The target is the small-subunit ribosomal protein S24e from a Euryarchaeota archaeon, possibly only one domain of it. S24e is a component of the archaeal ribosome. The binder is an antibody Fv, a heavy and a light variable domain. Every structure and every binding outcome on this page is computed; none of it has been measured in a laboratory.

Target sequence: MEILERKDNPLLNRVEIKFVWNHPGEGTPTRKDMVIAAAKSEPNADKNLTYIKDVRTVFGKGRTEGYALIYADKASASIEPDYVSDRHKGLFGEPNEGDGE

Starting binder, heavy then light: VH: QVQLVQSGGEVKKPGASVKVSCKASGYNIGDHVMSWVRQAPGQGLEWMGWILSNHGLEKYAQKVQGRVSMTIDTHTSTANMELRSLRSDDTAVYYCAKDLLYFPLRGGNYGDAVWGQGTTVTVSS VL: DVVMTQSPLSLPVTLGQPASISCRSSQSLQDFGGNTYLSWFQQRPGQSPRRLIYKASNRDSGVPDRFSGSGSGTDFTLKISRVEAEDVGVYYCMQYSDLPVTFGGGTKVEIK

In silico complex, binder last:
Amino acid sequence: MEILERKDNPLLNRVEIKFVWNHPGEGTPTRKDMVIAAAKSEPNADKNLTYIKDVRTVFGKGRTEGYALIYADKASASIEPDYVSDRHKGLFGEPNEGDGE
Amino acid sequence: QVQLVQSGGEVKKPGASVKVSCKASGYNIGDHVMSWVRQAPGQGLEWMGWILSNHGLEKYAQKVQGRVSMTIDTHTSTANMELRSLRSDDTAVYYCAKDLLYFPLRGGNYGDAVWGQGTTVTVSS
Amino acid sequence: DVVMTQSPLSLPVTLGQPASISCRSSQSLQDFGGNTYLSWFQQRPGQSPRRLIYKASNRDSGVPDRFSGSGSGTDFTLKISRVEAEDVGVYYCMQYSDLPVTFGGGTKVEIK
Repeated sequence: MEILERKDNPLLNRVEIKFVWNHPGEGTPTRKDMVIAAAKSEPNADKNLTYIKDVRTVFGKGRTEGYALIYADKASASIEPDYVSDRHKGLFGEPNEGDGE
Repeated sequence: QVQLVQSGGEVKKPGASVKVSCKASGYNIGDHVMSWVRQAPGQGLEWMGWILSNHGLEKYAQKVQGRVSMTIDTHTSTANMELRSLRSDDTAVYYCAKDLLYFPLRGGNYGDAVWGQGTTVTVSS
Repeated sequence: DVVMTQSPLSLPVTLGQPASISCRSSQSLQDFGGNTYLSWFQQRPGQSPRRLIYKASNRDSGVPDRFSGSGSGTDFTLKISRVEAEDVGVYYCMQYSDLPVTFGGGTKVEIK
């Protein structure tokens, strides 16, 4: 994953990231793959508070573009619309870390 | 129909506190962003902060950080803004405003912006 | 803070004629999803503000279609296609892309 642009949004307590993922000769990355990569790009990011949006794959190029929202805490992340939250449910199904997020 | 009705005007001395109330009807007050905006005499609009109580979220402008508190009482459908350590330059009309900031929320709770009628606070010795 | 600069500060207009108000921000108001965090408000004499436009170009319910918003990035325009007597007042732009939320200085529309 390559980060094209990064913006802090202190009004909503989140980091906003525009990214590209080049995968020539490979399958399109999953939402889970993109969440993990986006969270790793930010210090102290929580993958359970990371949301991938507007994903578009350029077929024949092996290129996927999108953006990520990385929230500071659960309360701040709770503003995401249900359709976004629903697409991210169960990505890390078995909790090995407990509830502290 | 959504309506915001604010408490009456107040005259305060420097160093005092004021609490402006905003009673909401026609919607669930805790599910929508409530903003507070003030307007000094003959001046423009100044945003003070917002609260989204059912999410445990609030934000304040740096200029008033530490002097302002915003609360929502969902049982009475009332928003309160308290401004402490009043100064003469806090003299203004104070407005509450529902959904002033347009962004989609969980559950789709968003509508047209609605403003209260304003509350005049005068700070003088 | 994001600075919002409006022009003109005063706009005398003839009834039935168009009016145009400019707003410029000190930084882009767009997010990566293409959303623009700019709203326009009207304050008639002695009244509370009223939102006219959100997301740069969308009208609130009950706002007449003679009001239109346009622009992107840092440059925005509010237009009134044919000014009516009730359009007298002060118009404000507002950004909410960054903390704190900030308003423009206002444009006073009056009938000449």

Residue numbers run sequentially along each chain as shown, not by an antibody numbering scheme.

The site on the target has three neighbouring parts. One is a loop with an exposed greasy stretch, Pro10, Leu11 and Leu12. The second is a helix and the loop after it, running from Ala75 to Asp82, where Ala75, Ser76, Ser78 and Ile79 matter most. The third is a patch of strands where charged residues (Glu5, Lys7, Glu16, Lys18) surround Ile17 and Tyr67.

In the starting model, heavy Trp47 and Trp50 and light Leu99 and Val101 cover target Leu11, with Leu99 also on Pro10. Heavy Phe103 sits on Leu12. Heavy Leu57 rests on Ala75 and Ser76, heavy His55 hydrogen-bonds to Ser78, and heavy Lys59 hydrogen-bonds to Asn13 and to the backbone of Pro10. Heavy Leu105 lies on Ile79, and light Phe32 spreads over the strand patch. This design is the first baseline.

### Candidate 1: heavy Ser53Gln + heavy Arg106Gly

Bearing the Ser53Gln + Arg106Gly substitutions, the binder is predicted to bind the target more strongly, and it becomes the new baseline. Arg106, in CDR-H3, starts with a side chain that hydrogen-bonds to the backbone of target Ser78 and to Ser85. Glycine gives those up but keeps the backbone pairing with Ile79. Residue 53, in CDR-H2, has no steady target contact before or after. The contacts show only losses, so they don't explain the gain; at most they suggest that the arginine side chain is dispensable here.

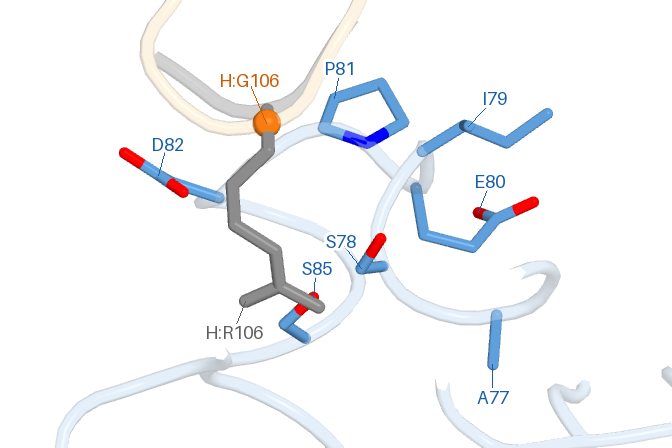
Heavy Arg106Gly, with the old side chain in gray, the new residue in orange and target residues including Ser78, Ile79 and Ser85 in blue. Throughout, dashed lines are the polar contacts of just the one model drawn; the text follows the consensus of the predictions, so the two can differ.

### Candidate 2: light Tyr37Glu + light Leu99Arg

With Tyr37Glu + Leu99Arg, the modelled affinity of the binder for the target falls sharply, and the baseline stays. Tyr37, in CDR-L1, only grazes target Arg14; Glu37 forms a salt bridge with Lys7 but also sits near the like-charged Glu16. Arg99, in CDR-L3, still lies against Pro10 and Leu11. The whole pose shifts, and heavy Leu105 leaves Ile79 for Leu69. A likely factor is the charge that arginine brings to a greasy part of the loop, though the two mutations can't be separated.

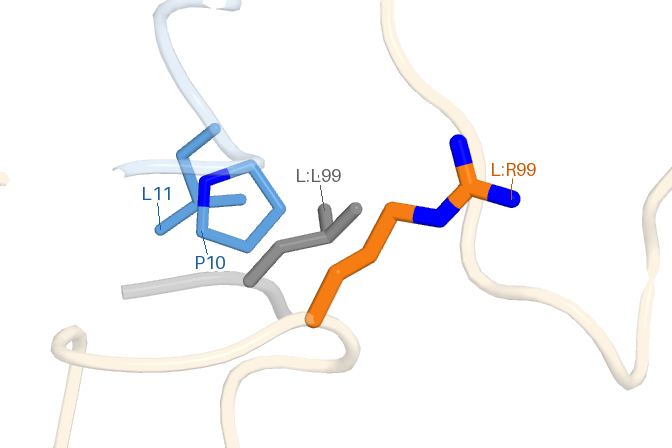
Light Leu99Arg beside target Pro10 and Leu11.

### Candidate 3: heavy Leu57Val + heavy Leu105Ile

Benchmarked against the baseline, the Leu57Val + Leu105Ile variant ranks far lower for predicted binding and is not carried forward. In the baseline, Leu57 (CDR-H2) covers target Ala75 and Ser76, while Leu105 (CDR-H3) covers Ile79. The model can't place the new variant on the target with confidence, so there are no new contacts to compare. Both replacements are still hydrophobic, which suggests that side-chain shape matters at one or both positions, not just greasiness.

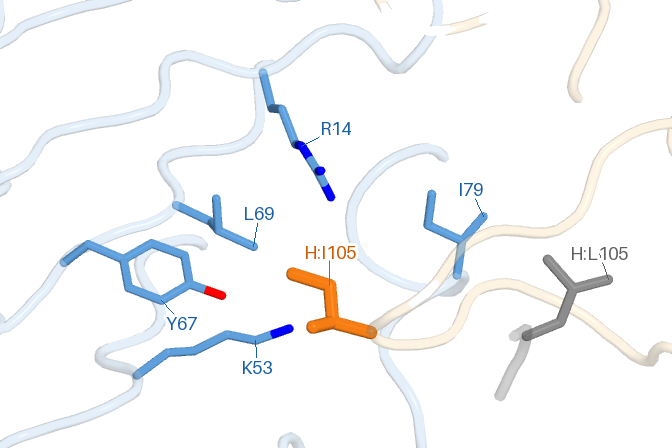
Heavy Leu105Ile, laid onto the earlier design's pose, near target Ile79, Tyr67 and Leu69.

### Candidate 4: heavy Gly106Arg + light Phe32Leu

Bearing the Gly106Arg + Phe32Leu substitutions, the binder is predicted to bind the target less strongly, so the baseline holds. Restoring Arg106 doesn't restore its original contacts: it merely brushes Ile79 and Pro81, and the backbone pairing with Ile79 is gone. In CDR-L1, Leu32 still covers much of the strand patch, including Glu5, Ile17 and Tyr67, and its backbone hydrogen-bonds to Glu16, but it no longer reaches Lys18. Light Asp31 gains a salt bridge with Arg14. The lost pairing at Ile79 may contribute to the drop, but so may the missing aromatic ring.

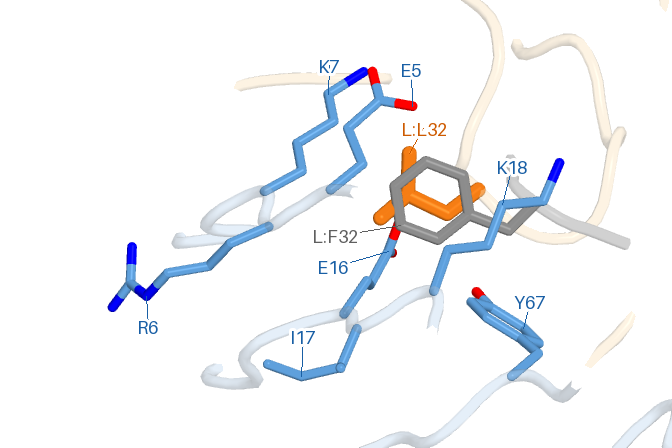
Light Phe32Leu over the target's strand patch, including Glu5, Glu16, Ile17, Lys18 and Tyr67.

### Candidate 5: heavy Leu52Trp + heavy Leu57Tyr

With Leu52Trp + Leu57Tyr, the affinity of the binder for the target is predicted to fall steeply, and the baseline is kept. Both residues are in CDR-H2. Leu52 makes only slight contact with target Ile79, whereas Leu57 sits firmly on Ala75 and Ser76. With the two larger aromatic side chains, the model finds no pose it can trust. Added bulk against the helix is a plausible cause, but the pair doesn't show which mutation does the harm.

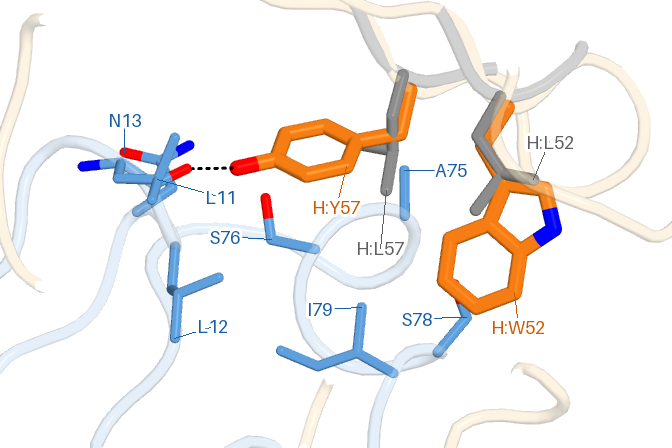
Heavy Leu57Tyr and Leu52Trp near target Ala75, Ser76 and Ile79.

### Candidate 6: heavy Pro104Leu + light Gly33Asn

Benchmarked against the baseline, the Pro104Leu + Gly33Asn variant ranks lower in predicted binding and is dropped. Pro104, in CDR-H3, makes light contact with target Ile79 and Pro81; Leu104 keeps only the touch on Ile79. In CDR-L1, Gly33 lightly touches Asp54 and Tyr67, while Asn33 settles more firmly on Tyr67 and loses Asp54. These are small changes that point in both directions, and they don't account for the result.

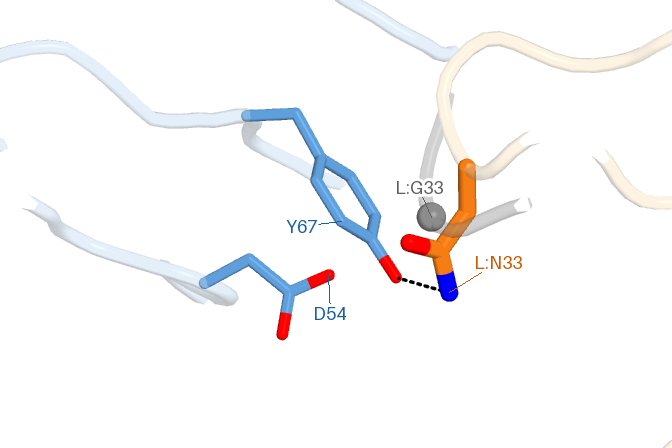
Light Gly33Asn beside target Asp54 and Tyr67.

### Candidate 7: heavy Phe103Leu + heavy Leu105Met

Bearing the Phe103Leu + Leu105Met substitutions, the binder is modelled as binding the target more strongly, and this pair joins the baseline. Both mutations are in CDR-H3. Leu103 rests on target Leu12 just as Phe103 did, and Met105 rests on Ile79 just as Leu105 did. With the contact partners unchanged, the list of contacts doesn't explain the gain. The chemistry is at least compatible: both new side chains are hydrophobic and face hydrophobic residues. The credit belongs to the pair.

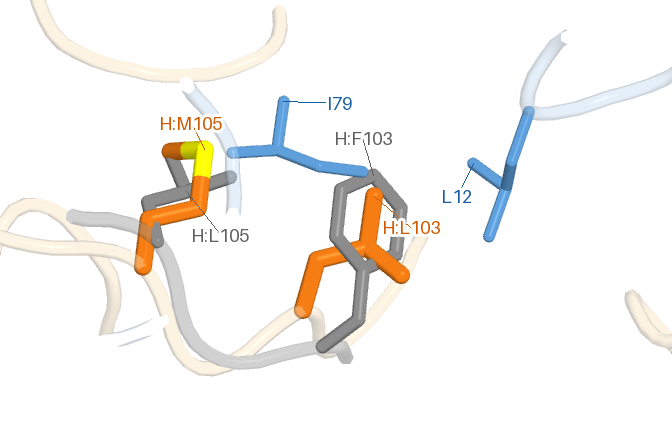
Heavy Leu105Met and Phe103Leu against target Ile79 and Leu12.

### Candidate 8: heavy Leu57Pro + light Ser28Tyr

With Leu57Pro + Ser28Tyr, the predicted affinity of the binder for the target falls by a large margin, and the baseline is unchanged. Leu57 again starts on target Ala75 and Ser76, and light Ser28, in CDR-L1, only grazes Lys7. The model has no reliable placement for the variant. Proline constrains the backbone as well as removing the leucine side chain, so a disturbed CDR-H2 is a reasonable suspicion, though Tyr28 can't be ruled out.

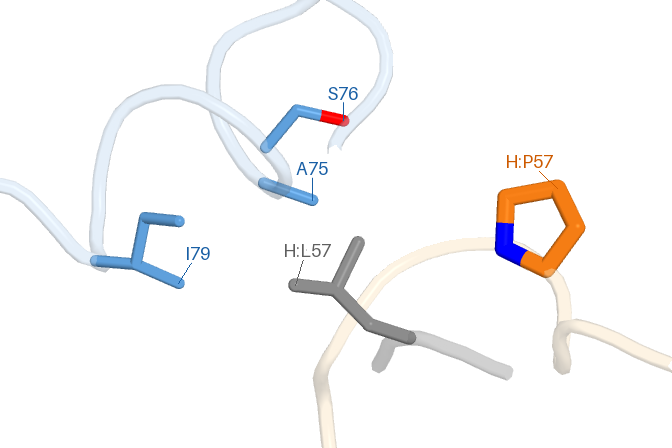
Heavy Leu57Pro, laid onto the earlier design's pose, near target Ala75, Ser76 and Ile79.

### Candidate 9: heavy Pro104Ser + light Phe32Val + light Ser97Thr + light Val101Thr

Benchmarked against the baseline, this four-mutation variant ranks far lower for predicted binding and goes no further. Val32 still touches the same five strand-patch residues as Phe32, and Thr97 grazes Lys7 and Asn9 as Ser97 did. Ser104 makes only faint contacts, now with Arg14, Lys53, Glu80 and Pro81. In CDR-L3, Val101 sits well on target Leu11, but Thr101 hardly meets it. Heavy Met105 also swings from Ile79 to Tyr67 and Leu69. The more polar threonine probably suits Leu11 less well, but four changes together leave the cause open.

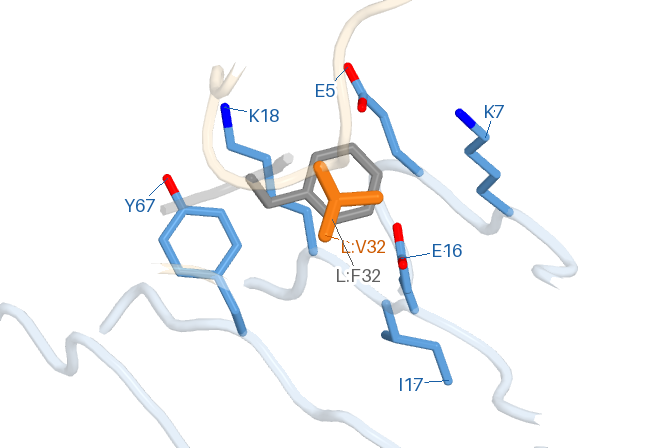
Light Phe32Val over target residues including Glu5, Ile17, Lys18 and Tyr67.

### Candidate 10: heavy Gly107Asn + light Phe32Ala

Bearing the Gly107Asn + Phe32Ala substitutions, the binder is expected to bind the target less strongly, and the baseline stays in place. In CDR-H3, the backbone of Gly107 hydrogen-bonds to target Asp82; Asn107 makes no steady contact. Ala32 keeps only Lys18 and Tyr67, giving up Glu5, Glu16 and Ile17. Light Asp31 moves onto Tyr67 and light Tyr37 hydrogen-bonds to Arg14, without making up the difference. The small alanine side chain covers less surface, which probably contributes.

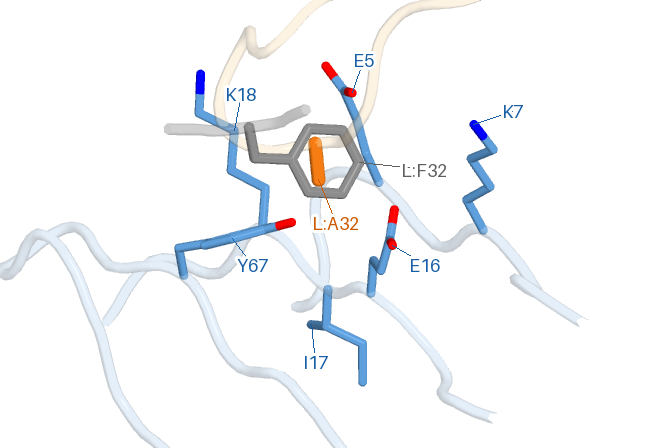
Light Phe32Ala at the strand patch, with target Glu16, Ile17, Lys18 and Tyr67 among those drawn.

### Candidate 11: heavy Pro104Glu + heavy Asp112Glu + light Gln30Glu + light Tyr37Lys

With these four mutations, the affinity of the binder for the target is predicted to rise, and all four enter the baseline. Their direct contacts are slight. Glu104 touches target Ile79 and Pro81 as lightly as Pro104 did, and residue 112 has no steady contact in either form. Glu30, in CDR-L1, comes near Lys7, where Gln30 had no steady contact, and Lys37 gives up Tyr37's faint touch on Arg14. The backbone pairing between heavy Gly106 and Ile79 is present in this model. Opposite charges at Glu30 and Lys7 may help a little, but the contacts don't single out any one mutation.

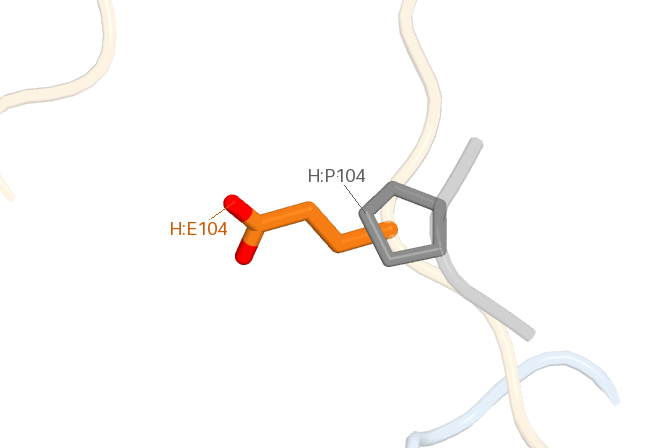
Heavy Pro104Glu, with no target residue close enough to be drawn.

### Candidate 12: heavy Leu103Phe + light Phe32Leu

Benchmarked against the baseline, the Leu103Phe + Phe32Leu variant ranks lower for modelled binding and is set aside. Phe103 returns to CDR-H3 and still rests on target Leu12. Leu32 gains Arg6 and Lys7 but loses Lys18. Contacts elsewhere weaken: heavy Met105 leaves Ile79, light Asp98 leaves Pro10, and light Leu99 no longer covers Leu11. These losses fit the poorer result, though they don't reveal which mutation causes them.

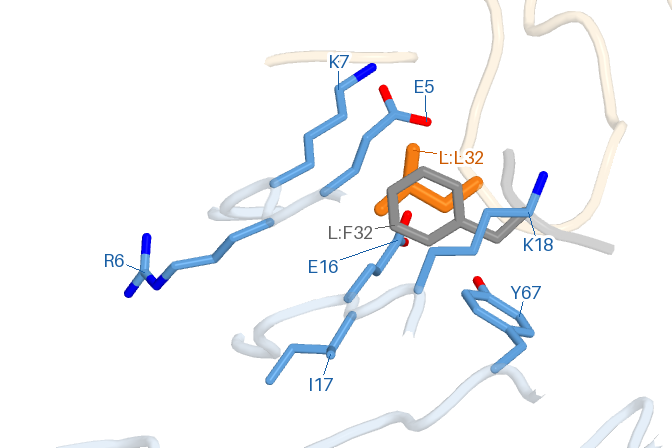
Light Phe32Leu with target residues including Arg6, Lys7, Ile17, Lys18 and Tyr67.

### Candidate 13: light Ser28Ala + light Gly33Glu

Bearing the Ser28Ala + Gly33Glu substitutions, the binder is predicted to bind the target less strongly, so the baseline remains. Both positions are in CDR-L1. Ala28 loses the faint touch that Ser28 had on target Lys7. Glu33 trades Gly33's light contacts with Asp54 and Tyr67 for a salt bridge with Lys53. An attraction between opposite charges would normally look favorable, so the contacts don't explain the drop.

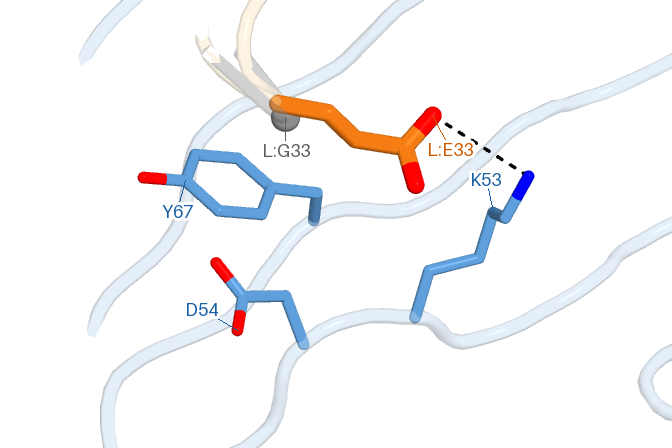
Light Gly33Glu near target Lys53, Asp54 and Tyr67.

### Candidate 14: light Phe32Ile + light Leu99Tyr

With Phe32Ile + Leu99Tyr, the computed affinity of the binder for the target falls a long way, and the baseline is kept. On paper, little changes. Ile32 touches the same strand-patch residues as Phe32, and Tyr99 still lies on target Pro10 and Leu11. The one recorded loss is light Asp98's contact with Pro10. Isoleucine lacks the flat aromatic ring, and tyrosine is bulkier and more polar than leucine; either could matter, but the contacts don't account for so large a drop.

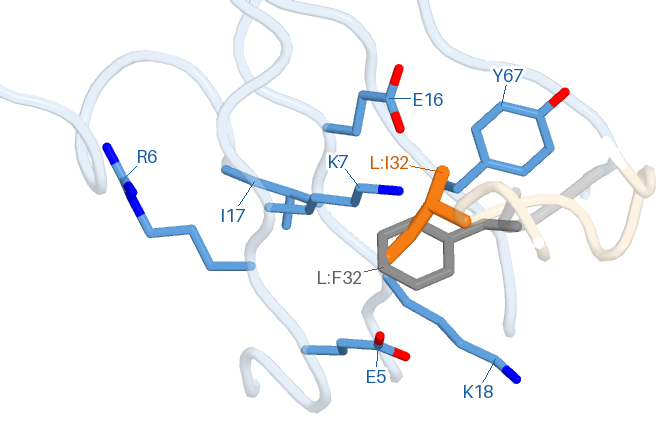
Light Phe32Ile over target residues including Glu5, Glu16, Ile17 and Tyr67.

### Candidate 15: heavy Trp50Phe + light Phe32Val + light Asp98Leu + light Leu99Trp

Benchmarked against the baseline, this variant ranks far lower for predicted binding and is rejected. Three of the four positions, heavy Trp50, light Asp98 and light Leu99, sit around target Pro10 and Leu11, and Phe32 covers the strand patch. The model can't settle the variant on the target with confidence. Changing the size and shape of several neighbours around one loop could well upset their fit, but no single mutation can be blamed.

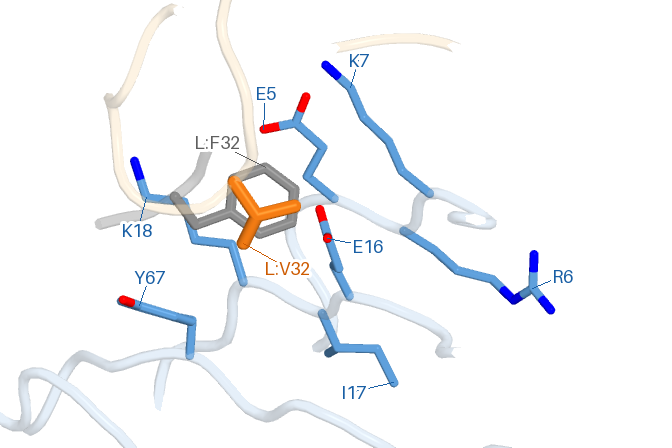
Light Phe32Val at the strand patch, including target Glu16, Ile17, Lys18 and Tyr67.

### Candidate 16: heavy Leu57Gly + heavy Glu104Asp + heavy Gly107Val + light Leu99Met

Bearing these four substitutions, the binder is predicted to bind the target far less strongly, and the baseline stands. Leu57 on target Ala75 and Ser76 and Leu99 on Pro10 and Leu11 are the substantial contacts at stake. Glu104 makes only a light touch, and Gly107 has no steady contact in this baseline. No dependable pose emerges for the variant. Glycine at 57 removes the whole hydrophobic side chain, a likely but unproven contributor.

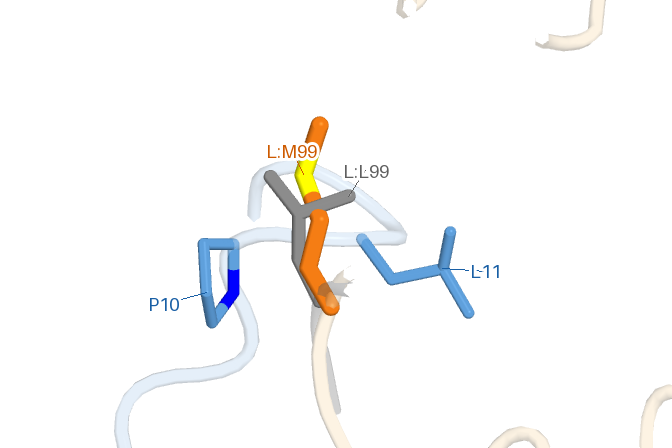
Light Leu99Met beside target Pro10 and Leu11.

### Candidate 17: heavy Met105Lys + light Asp98His

With Met105Lys + Asp98His, the modelled affinity of the binder for the target drops heavily, and the baseline is retained. Lys105 still lies along target Ile79, adds Glu80, and hydrogen-bonds to the backbone of Ser78. Against that, the backbone pairing between heavy Gly106 and Ile79 disappears, and His98 leaves Pro10 for faint touches on Lys7 and Leu11. Placing a charged side chain on hydrophobic Ile79 is a probable cost, though His98 may share the blame.

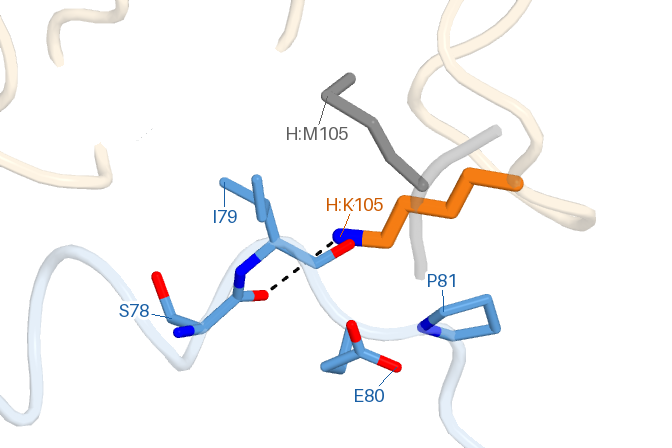
Heavy Met105Lys near target Ser78, Ile79, Glu80 and Pro81.

### The best design and what this target wants

The best design overall is Candidate 11, which is predicted to bind far more strongly than the starting binder. Whether it binds in reality is unknown.

Final binder, heavy then light: VH: QVQLVQSGGEVKKPGASVKVSCKASGYNIGDHVMSWVRQAPGQGLEWMGWILQNHGLEKYAQKVQGRVSMTIDTHTSTANMELRSLRSDDTAVYYCAKDLLYLEMGGGNYGEAVWGQGTTVTVSS VL: DVVMTQSPLSLPVTLGQPASISCRSSQSLEDFGGNTKLSWFQQRPGQSPRRLIYKASNRDSGVPDRFSGSGSGTDFTLKISRVEAEDVGVYYCMQYSDLPVTFGGGTKVEIK

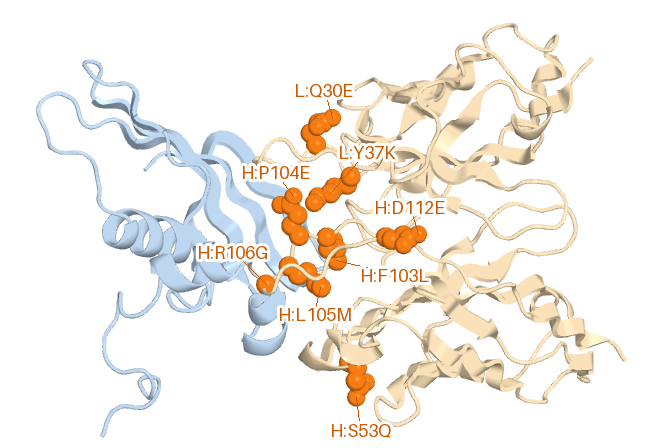
The whole final complex, with the target in pale blue, the binder in pale orange and the side chains that differ from the start as orange spheres.

The predictions favor a hydrophobic cover over target Pro10, Leu11 and Leu12. Heavy Trp47, Trp50 and Leu103 and light Leu99 and Val101 provide it. At light 99, arginine, tyrosine, tryptophan and methionine all appear in much weaker candidates, always with other mutations, so leucine is the safest choice.

On the helix, heavy Leu57 looks like the most sensitive position. Valine, tyrosine, proline and glycine each accompany a large predicted loss, again never alone. Heavy 105 favors a flexible hydrophobic side chain on Ile79: methionine is in the best design, while isoleucine and lysine come with large losses. Glycine at heavy 106 is favored over arginine, and its backbone pairing with Ile79 seems worth protecting. Heavy His55 and Lys59 supply hydrogen bonds to Ser78, Asn13 and the backbone of Pro10; they were never varied, so their importance is untested.

On the strand patch, light Phe32 is best left alone. Leucine, valine, alanine and isoleucine all come with weaker predictions, even when most contacts survive.

The edge of the site tolerates more. Glutamate at heavy 104 and light 30 and lysine at light 37 belong to the best design, but their individual value is unresolved. What to avoid is charge on the greasy contacts, altered size at heavy 57, and trust in a new salt bridge alone: those from Glu37 and Glu33 of the light chain both appear in candidates predicted to be weaker.